Tuning a minibinder against a phosphogluconate dehydrogenase C-terminal domain protein

The starting design is a 79-residue minibinder that lays its first strand alongside a strand of its target, a phosphogluconate dehydrogenase C-terminal domain-containing protein from Alphaproteobacteria. Its first helix meets a target loop, and its third helix rests against the target's helices.

Target sequence: MAKAIYAPVRQTYRVTVEQLAYLEPGLSETVCASLLVVMKQAMDECVKQGISEECAKDFLLGHMNILGAVIFGVQEGQFSDACNKAIEFGIPALMKDDWKRVFDQQEIMDSIKRIT

Starting design: EREVLIVIFEDGRIAFLPEDDIDDDDLTDDELTELVRKVSDPDVVAERTREYTENADENNLEDLVLVYLLKKAFFFLFN

The predicted pose of the binder on its target:
Amino acid sequence: MAKAIYAPVRQTYRVTVEQLAYLEPGLSETVCASLLVVMKQAMDECVKQGISEECAKDFLLGHMNILGAVIFGVQEGQFSDACNKAIEFGIPALMKDDWKRVFDQQEIMDSIKRIT
Amino acid sequence: EREVLIVIFEDGRIAFLPEDDIDDDDLTDDELTELVRKVSDPDVVAERTREYTENADENNLEDLVLVYLLKKAFFFLFN
């Protein structure tokens, strides 16, 4: 087997196995991967309107970079008023009211059982 | 309570090391990288997946998470 090349370690975190379940699959897959699939579907809706796939992809990835940096505190700033109004509509339109139940411990256990 | 060390590499890749693979907190970054490389060997992963799966209690969250990590995260995180 060829030797794998790894980048330098940037950071480590020690968590309990139970806590990790909330990160993987909870945060990383149930939420993050699912929302990425929805974003891809939203790109496809833009392409249906005649927008090129390259344009829609660059537009989305660019906004993920900028908005992500702001909302997670990597970069100073705040969302525009227009963006906040869009969010007020967007979250209820895209999410069930009780979506955070995916982080209930029993829901996490059920999720793991479904995928293993 | 069992623990896991989350190792984040500069390129964004993430590895998980259950405490059974590490005995203390004194590992250097190079030692951590080498340990990740060793436990990611496909033969090692396959054997550990078999062992963890055979010993898992389906009603124990910790056991389920550890089996899950072996079945999915190692293969995905290192492609």
């Amino acid at each position: 087997m060829a030797k794998a090349i790894y980048a330098p370690v940037r950071q480590t975190y020690r968590v309990t196995v139970e806590q990790l379940a909330y990160l993987e699959p909870g945060l990383s897959e149930t939420v993050c991967a699912s929302l990425l699939v929805v974003m891809k579907q939203a790109m496809d809706e833009c392409v249906k309107q005649g927008i090129s796939e390259e344009c829609a992809k660059d537009f989305l990835l660019g906004h993920m970079n900028i908005l992500g940096a702001v909302i997670f505190g990597v970069q100073e700033g705040q969302f525009s008023d227009a963006c906040n109004k869009a969010i007020e509509f967007g979250i209820p339109a895209l999410m069930k009211d009780d979506w955070k139940r995916v982080f209930d411990q029993q829901e996490i256990m059920d999720s793991i059982k479904r995928i293993t | 309570e069992r623990e896991v060390l989350i190792v984040i590499f500069e390129d964004g890749r993430i590895a998980f090391l259950p405490e059974d693979d590490i005995d203390d907190d004194d590992l250097t970054d190079d030692e951590l990288t080498e340990l990740v490389r060793k436990v990611s060997d496909p033969d090692v992963v396959a054997e550990r997946t078999r062992e963890y799966t055979e010993n898992a209690d389906e009603n124990n969250l910790e056991d389920l998470v550890l089996v899950y990590l072996l079945k999915k995260a190692f293969f995905f995180l290192f492609n």

Backbone hydrogen bonds join binder residues 2 to 10 to the target stretch from Pro8 to Val17. Along this seam, binder Ile6 touches target Tyr13, Val15 and Leu20, while binder Phe9 lies against target Tyr6, Ala7 and Val9. All structures and binding effects here are computed and would need confirming by experiment. Each mutant is built from and compared with the parent sequence, meaning the best design so far.

In the Arg2His + Phe16Asp + Leu69Ile mutant, predicted recognition of the target is intact. Binder position 2 bonds to target Val17 through its backbone, which histidine does as readily as arginine. Binder Asp16, on the second strand, and Ile69 both still reach target Leu20, although the aspartate brings a like charge near target Glu24. With no gain, the parent sequence stays.

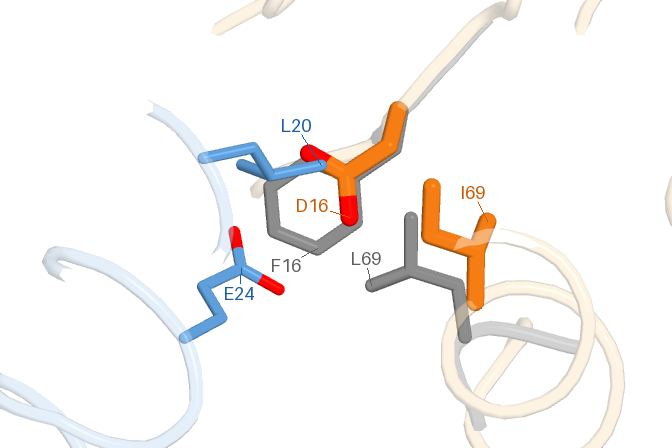
Phe16Asp and Leu69Ile near target Leu20 and Glu24, with old side chains gray, new ones orange and target residues blue. Here and below, any dashes link polar atoms that lie close in one sampled model; a bond that most other predictions lack is treated as absent in the text.

Once Ile8Glu + Asp29Leu + Arg37Leu + Ser40Tyr is made, the binder is expected to grip about as tightly as the parent sequence, which is retained. Binder Glu8 keeps the strand pairing and trades contact with target Tyr13 for a salt bridge to target Arg10. Binder Leu37 gives up the arginine's hold on the target loop but also removes a like charge near target Lys3, so gains and losses may cancel.

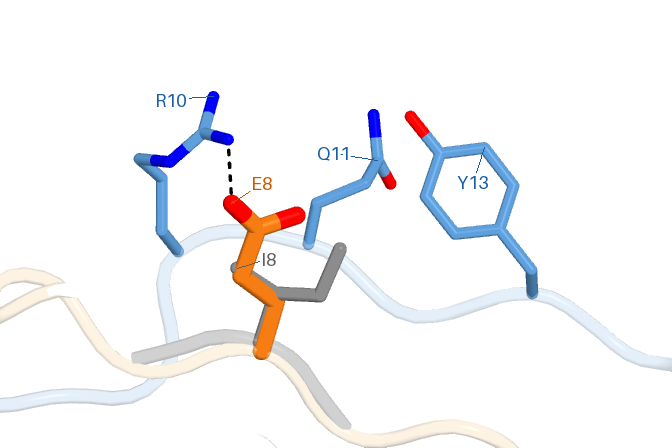
Ile8Glu beside target Arg10, Gln11 and Tyr13.

Against the target, the Val7Ser + Ile22Glu + Asp29Leu + Leu61Tyr form is predicted to perform worse than the parent sequence. Binder Ser7 loses target Thr12, binder Tyr61 loses target Gln105, and the salt bridge from binder Glu3 to target Arg14 disappears. Serine is more polar than valine and less suited to a strand, which may contribute.

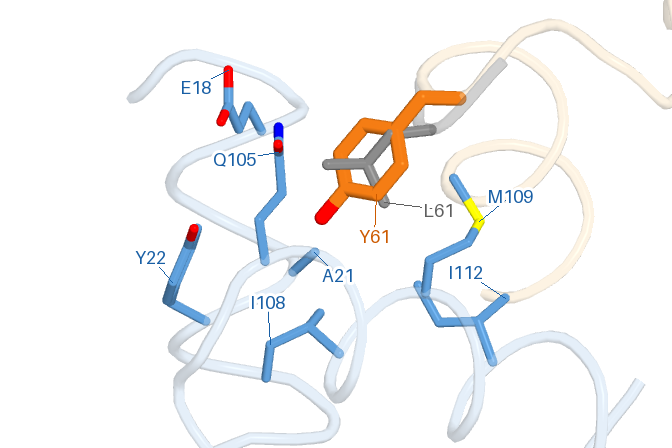
Leu61Tyr among target residues including Glu18, Gln105 and Met109.

Glu1Ser + Glu10Ser + Ser40Arg + Val65Gln favors predicted binding, and this mutant becomes the parent sequence. On the third helix, binder Gln65 keeps valine's contacts with target Val17 and Ala21 and extends its amide to the backbone of target Glu24. Binder Arg40 hydrogen-bonds to target Tyr6, and binder Ser10 adds a bond to the backbone of target Pro8. These bonds plausibly explain the gain, though no single mutation can take the credit.

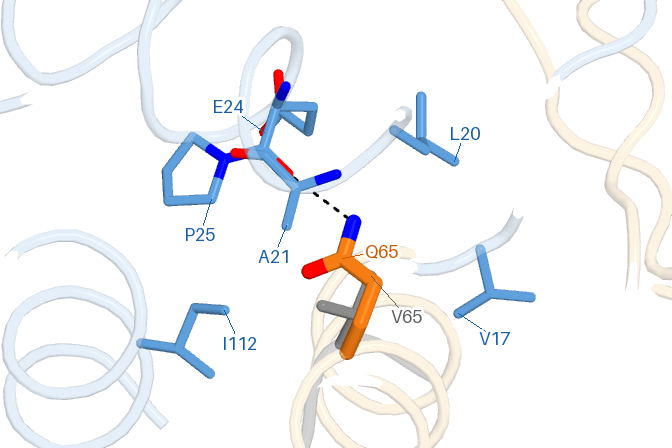
Val65Gln with nearby target residues, including Val17, Ala21 and Glu24.

In the Arg2Val + Ile6Val + Val7Ala + Ile8Leu mutant, modelled recognition is far poorer. The backbone pairing survives, but binder Val6 no longer reaches target Val15 or Leu20, and binder Ala7 loses target Val9 and only grazes target Thr12. This suggests that strand pairing needs support from side chains large enough to cover the nonpolar surface beside it.

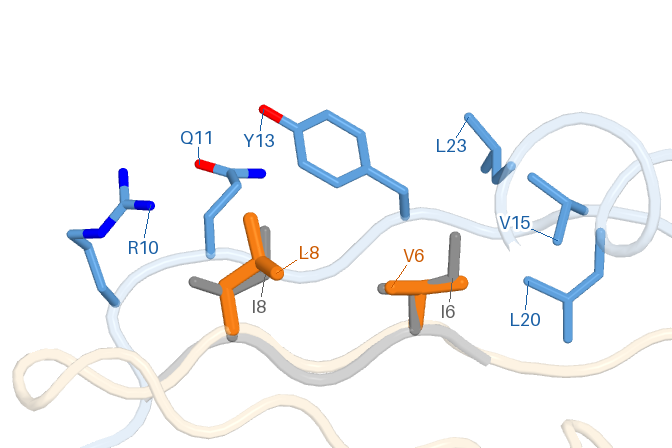
Ile6Val and Ile8Leu with target residues including Gln11, Tyr13, Val15 and Leu20.

With Ile6Val + Phe9Val + Phe16Ala in place, the binder is expected to hold the target far more loosely than the parent sequence does. Binder Val6 again falls short of target Val15 and Leu20, binder Val9 keeps only target Ala7, and binder Ala16 loses target Glu24. Shrinking these hydrophobic side chains together probably leaves gaps along the seam.

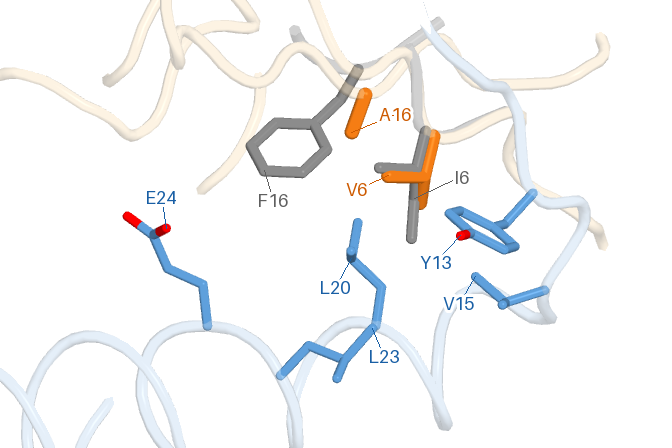
Ile6Val and Phe16Ala near target Tyr13, Val15, Leu20, Leu23 and Glu24.

The Ser10Tyr + Glu62Arg + Gln65Asn form is computed to perform far worse than the parent sequence. Binder Arg62 replaces a like-charge pairing with a salt bridge to target Glu18, which looks attractive. However, binder Tyr10 loses serine's extra bond to target Pro8, and the shorter binder Asn65 bonds to the target backbone at Val17 instead of Glu24. Those changes may outweigh the bridge, though the contacts do not fully explain so large a drop.

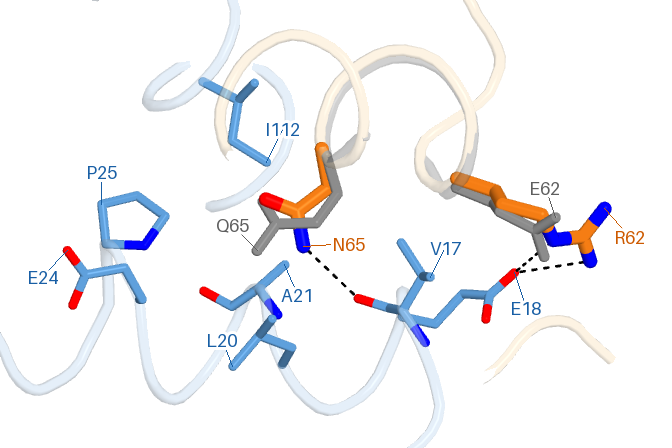
Gln65Asn and Glu62Arg with target residues including Val17, Glu18 and Glu24.

Leu5Ala + Ile8Lys + Ser10Leu, in and just after the binder's first strand, disfavors predicted binding. Binder Ala5 lacks the reach that let leucine lie against target Thr12 and Arg14, and binder Leu10 has no hydroxyl to offer the backbone of target Pro8. Binder Lys8 also sets a positive charge beside target Arg10, where glutamate was tolerated, so repulsion may add to the cost.

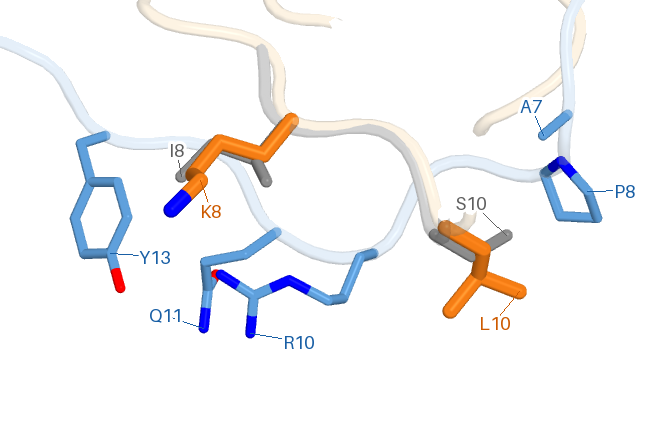
Ile8Lys and Ser10Leu beside target residues including Pro8, Arg10 and Tyr13.

In the Arg2Trp + Glu62Asn + Gln65Trp + Tyr68Arg mutant, computed recognition is poorer. Binder positions 62, 65 and 68 leave target Val17, Ala21 and Glu24 and instead meet target Met109, Lys113 and Thr116. Binder Ile6 also loses target Leu20. The third helix seems to shift toward the target's C-terminal end, where the new contacts apparently do not compensate.

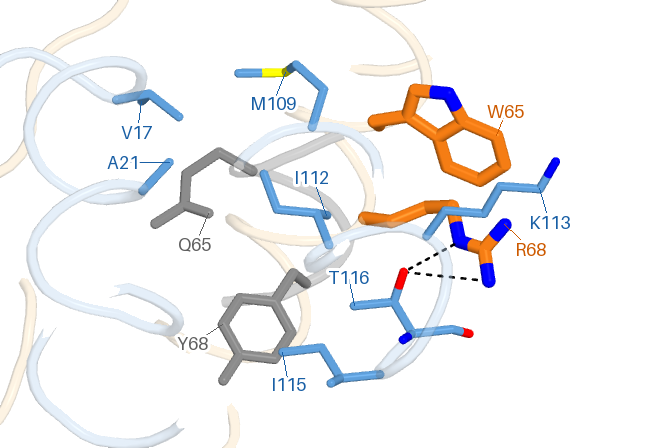
Tyr68Arg and Gln65Trp among target residues including Val17, Ala21, Lys113 and Thr116.

After Val4Ile + Arg13Trp + Thr33Ile + Tyr68His, the predicted grip is about as tight as that of the parent sequence. Binder Ile4 preserves valine's contacts, and the ring of binder His68 still lies against target Glu24, Ile112 and Ile115, without tyrosine's hydrogen bond. Binder Trp13 drops a bond to the backbone of target Ile5, perhaps offset by binder Ile33 reaching target Val9. These mutations are not carried forward.

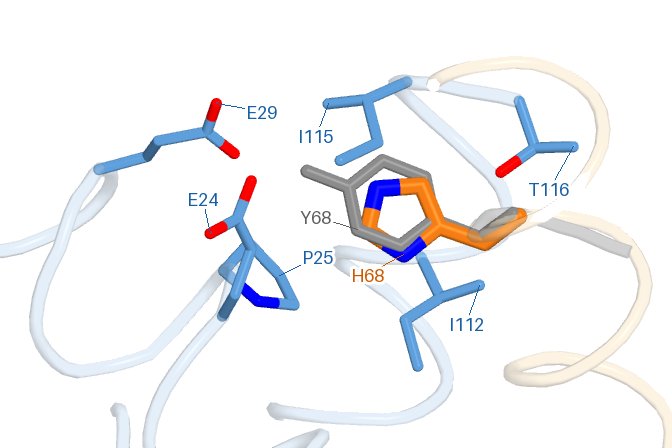
Tyr68His with target residues including Glu24, Ile112 and Ile115.

The Val7Ile + Asp29Ala + Asn59Leu + Leu69Gln form is modelled as on a par with the parent sequence, which stays. Binder Gln69 keeps target Leu20 and bonds to target Glu24, while binder Tyr68 loses its bond to that glutamate. Binder Ile7 loses target Thr12 just as serine did, so a branched, nonpolar side chain may matter more here than that particular contact.

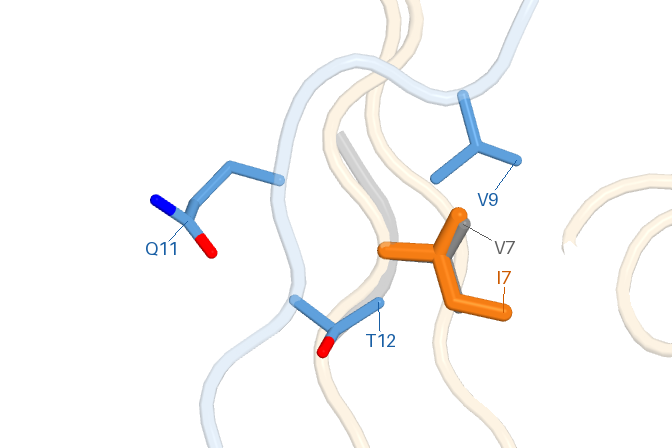
Val7Ile beside target Val9, Gln11 and Thr12.

Ile6Asn + Phe9Tyr + Leu61Phe + Tyr68Ile strongly disfavors predicted binding. Binder Tyr9 keeps the contacts of phenylalanine, so the cause probably lies elsewhere. The polar binder Asn6 loses target Val15 and Leu20, binder Phe61 retains only target Met109, and binder Ile68 loses target Glu24, Pro25 and Ile112. Both the strand and the third helix give ground.

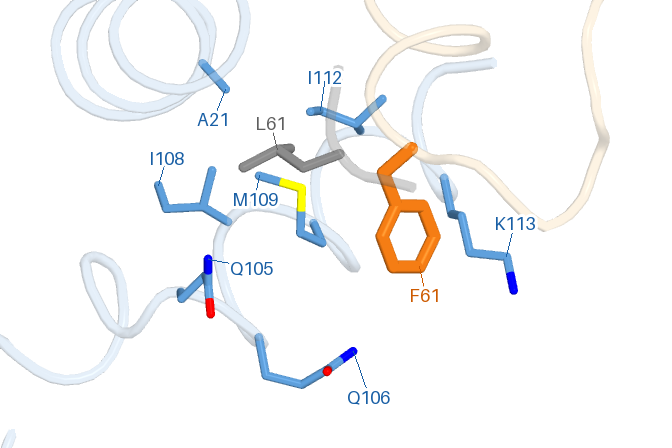
Leu61Phe among target residues including Ala21, Gln105 and Met109.

In the Phe9Ile + Phe16Met + Asp25Phe mutant, recognition is predicted to be far poorer. Binder Met16 keeps the old contacts, but binder Ile9 loses target Tyr6 and Val9, and binder Val36 also parts from that tyrosine. Binder Phe25 touches target Arg14 but cannot form aspartate's salt bridge. Losing either the ring at position 9 or the charge at position 25 could be costly.

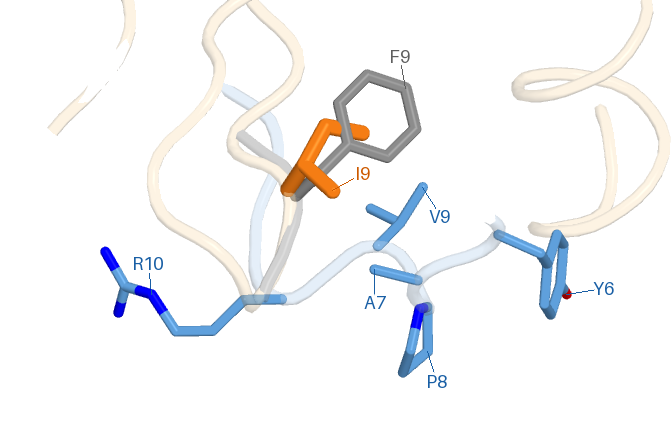
Phe9Ile beside the target stretch from Tyr6 to Arg10.

Once Phe9Met + Phe16Val + Tyr68Glu is made, the modelled grip is far looser than that of the parent sequence. Binder Met9 reaches target Ala7 and Val9 but misses target Tyr6, suggesting that a flexible chain stands in poorly for a flat ring. Binder Val16 loses target Glu24, and binder Glu68 touches only target Thr116, perhaps repelled by the acidic target Glu24 and Glu29.

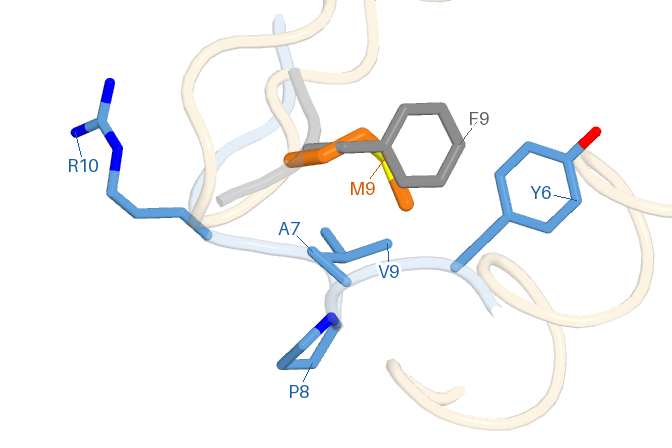
Phe9Met beside the target stretch from Tyr6 to Arg10.

Against the target, the Glu58Pro + Lys72Arg + Phe76Ser form is predicted to perform better than the parent sequence, and it takes over that role. Binder Ser76 hydrogen-bonds to target Glu24, whereas phenylalanine had no lasting contact. Binder Arg72 keeps the salt bridge to target Glu29 but gives up lysine's bridge to target Glu24. Binder Pro58 preserves a backbone bond to target Lys113 and may stiffen its own loop. Any of these could contribute.

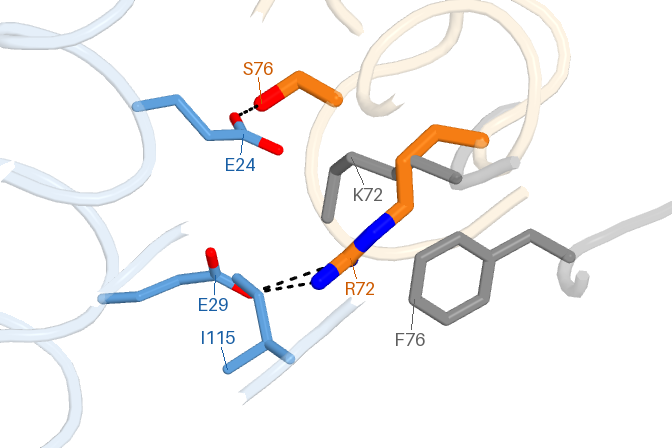
Lys72Arg and Phe76Ser near target Glu24, Glu29 and Ile115.

Val4Leu + Ile6Met + Leu61Phe + Ser76Thr weighs heavily against computed binding. Binder Leu4 and Met6 both lose target Leu20, binder Thr76 does not keep the bond to target Glu24, and binder Arg40 loses its bond to target Tyr6. Binder Phe61 adds contact with target Ile108 and Ile112, apparently too little to make up the difference.

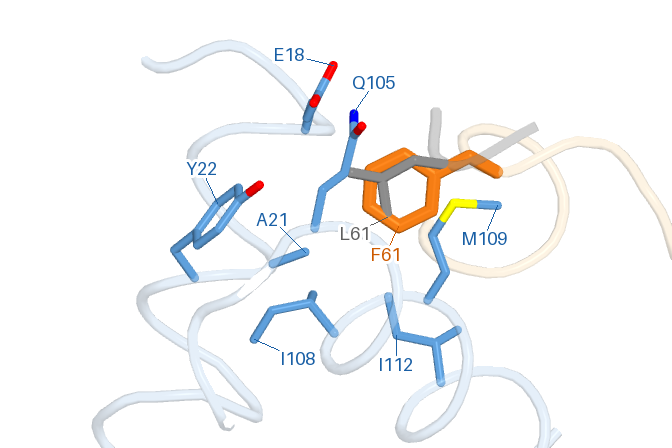
Leu61Phe among target residues including Glu18, Ile108, Met109 and Ile112.

The best design overall carries Glu1Ser + Glu10Ser + Ser40Arg + Val65Gln together with Glu58Pro + Lys72Arg + Phe76Ser. It is predicted to bind far better than the starting design, and its interface is modelled with confidence.

Final design: SREVLIVIFSDGRIAFLPEDDIDDDDLTDDELTELVRKVRDPDVVAERTREYTENADPNNLEDLQLVYLLKRAFFSLFN

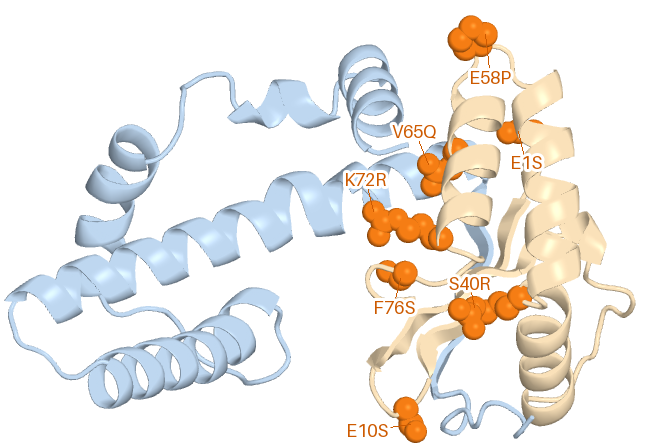
The final complex, with the target pale blue, the binder pale orange and side chains that differ from the start as orange spheres.

For this target, the predictions favor a paired binder strand supported by well-fitted hydrophobic side chains: isoleucine at position 6 to reach target Val15 and Leu20, phenylalanine at 9 to meet target Tyr6, leucine at 5, and valine or isoleucine at 7. Every mutant altering binder position 6 or 9 fares far worse, although each also carries other mutations.

Around that core, they favor polar binder side chains of the right length: Ser10 for the backbone of target Pro8, Arg40 for target Tyr6, Gln65 and Ser76 for target Glu24, and Arg72 for target Glu29. On the binder's third helix, they also prefer leucine at 61 and tyrosine or histidine at 68. They argue against trimming the first strand's hydrophobic side chains, placing bulky rings at binder positions 61 or 65, and introducing a positive charge at binder position 8 or a negative one at 68.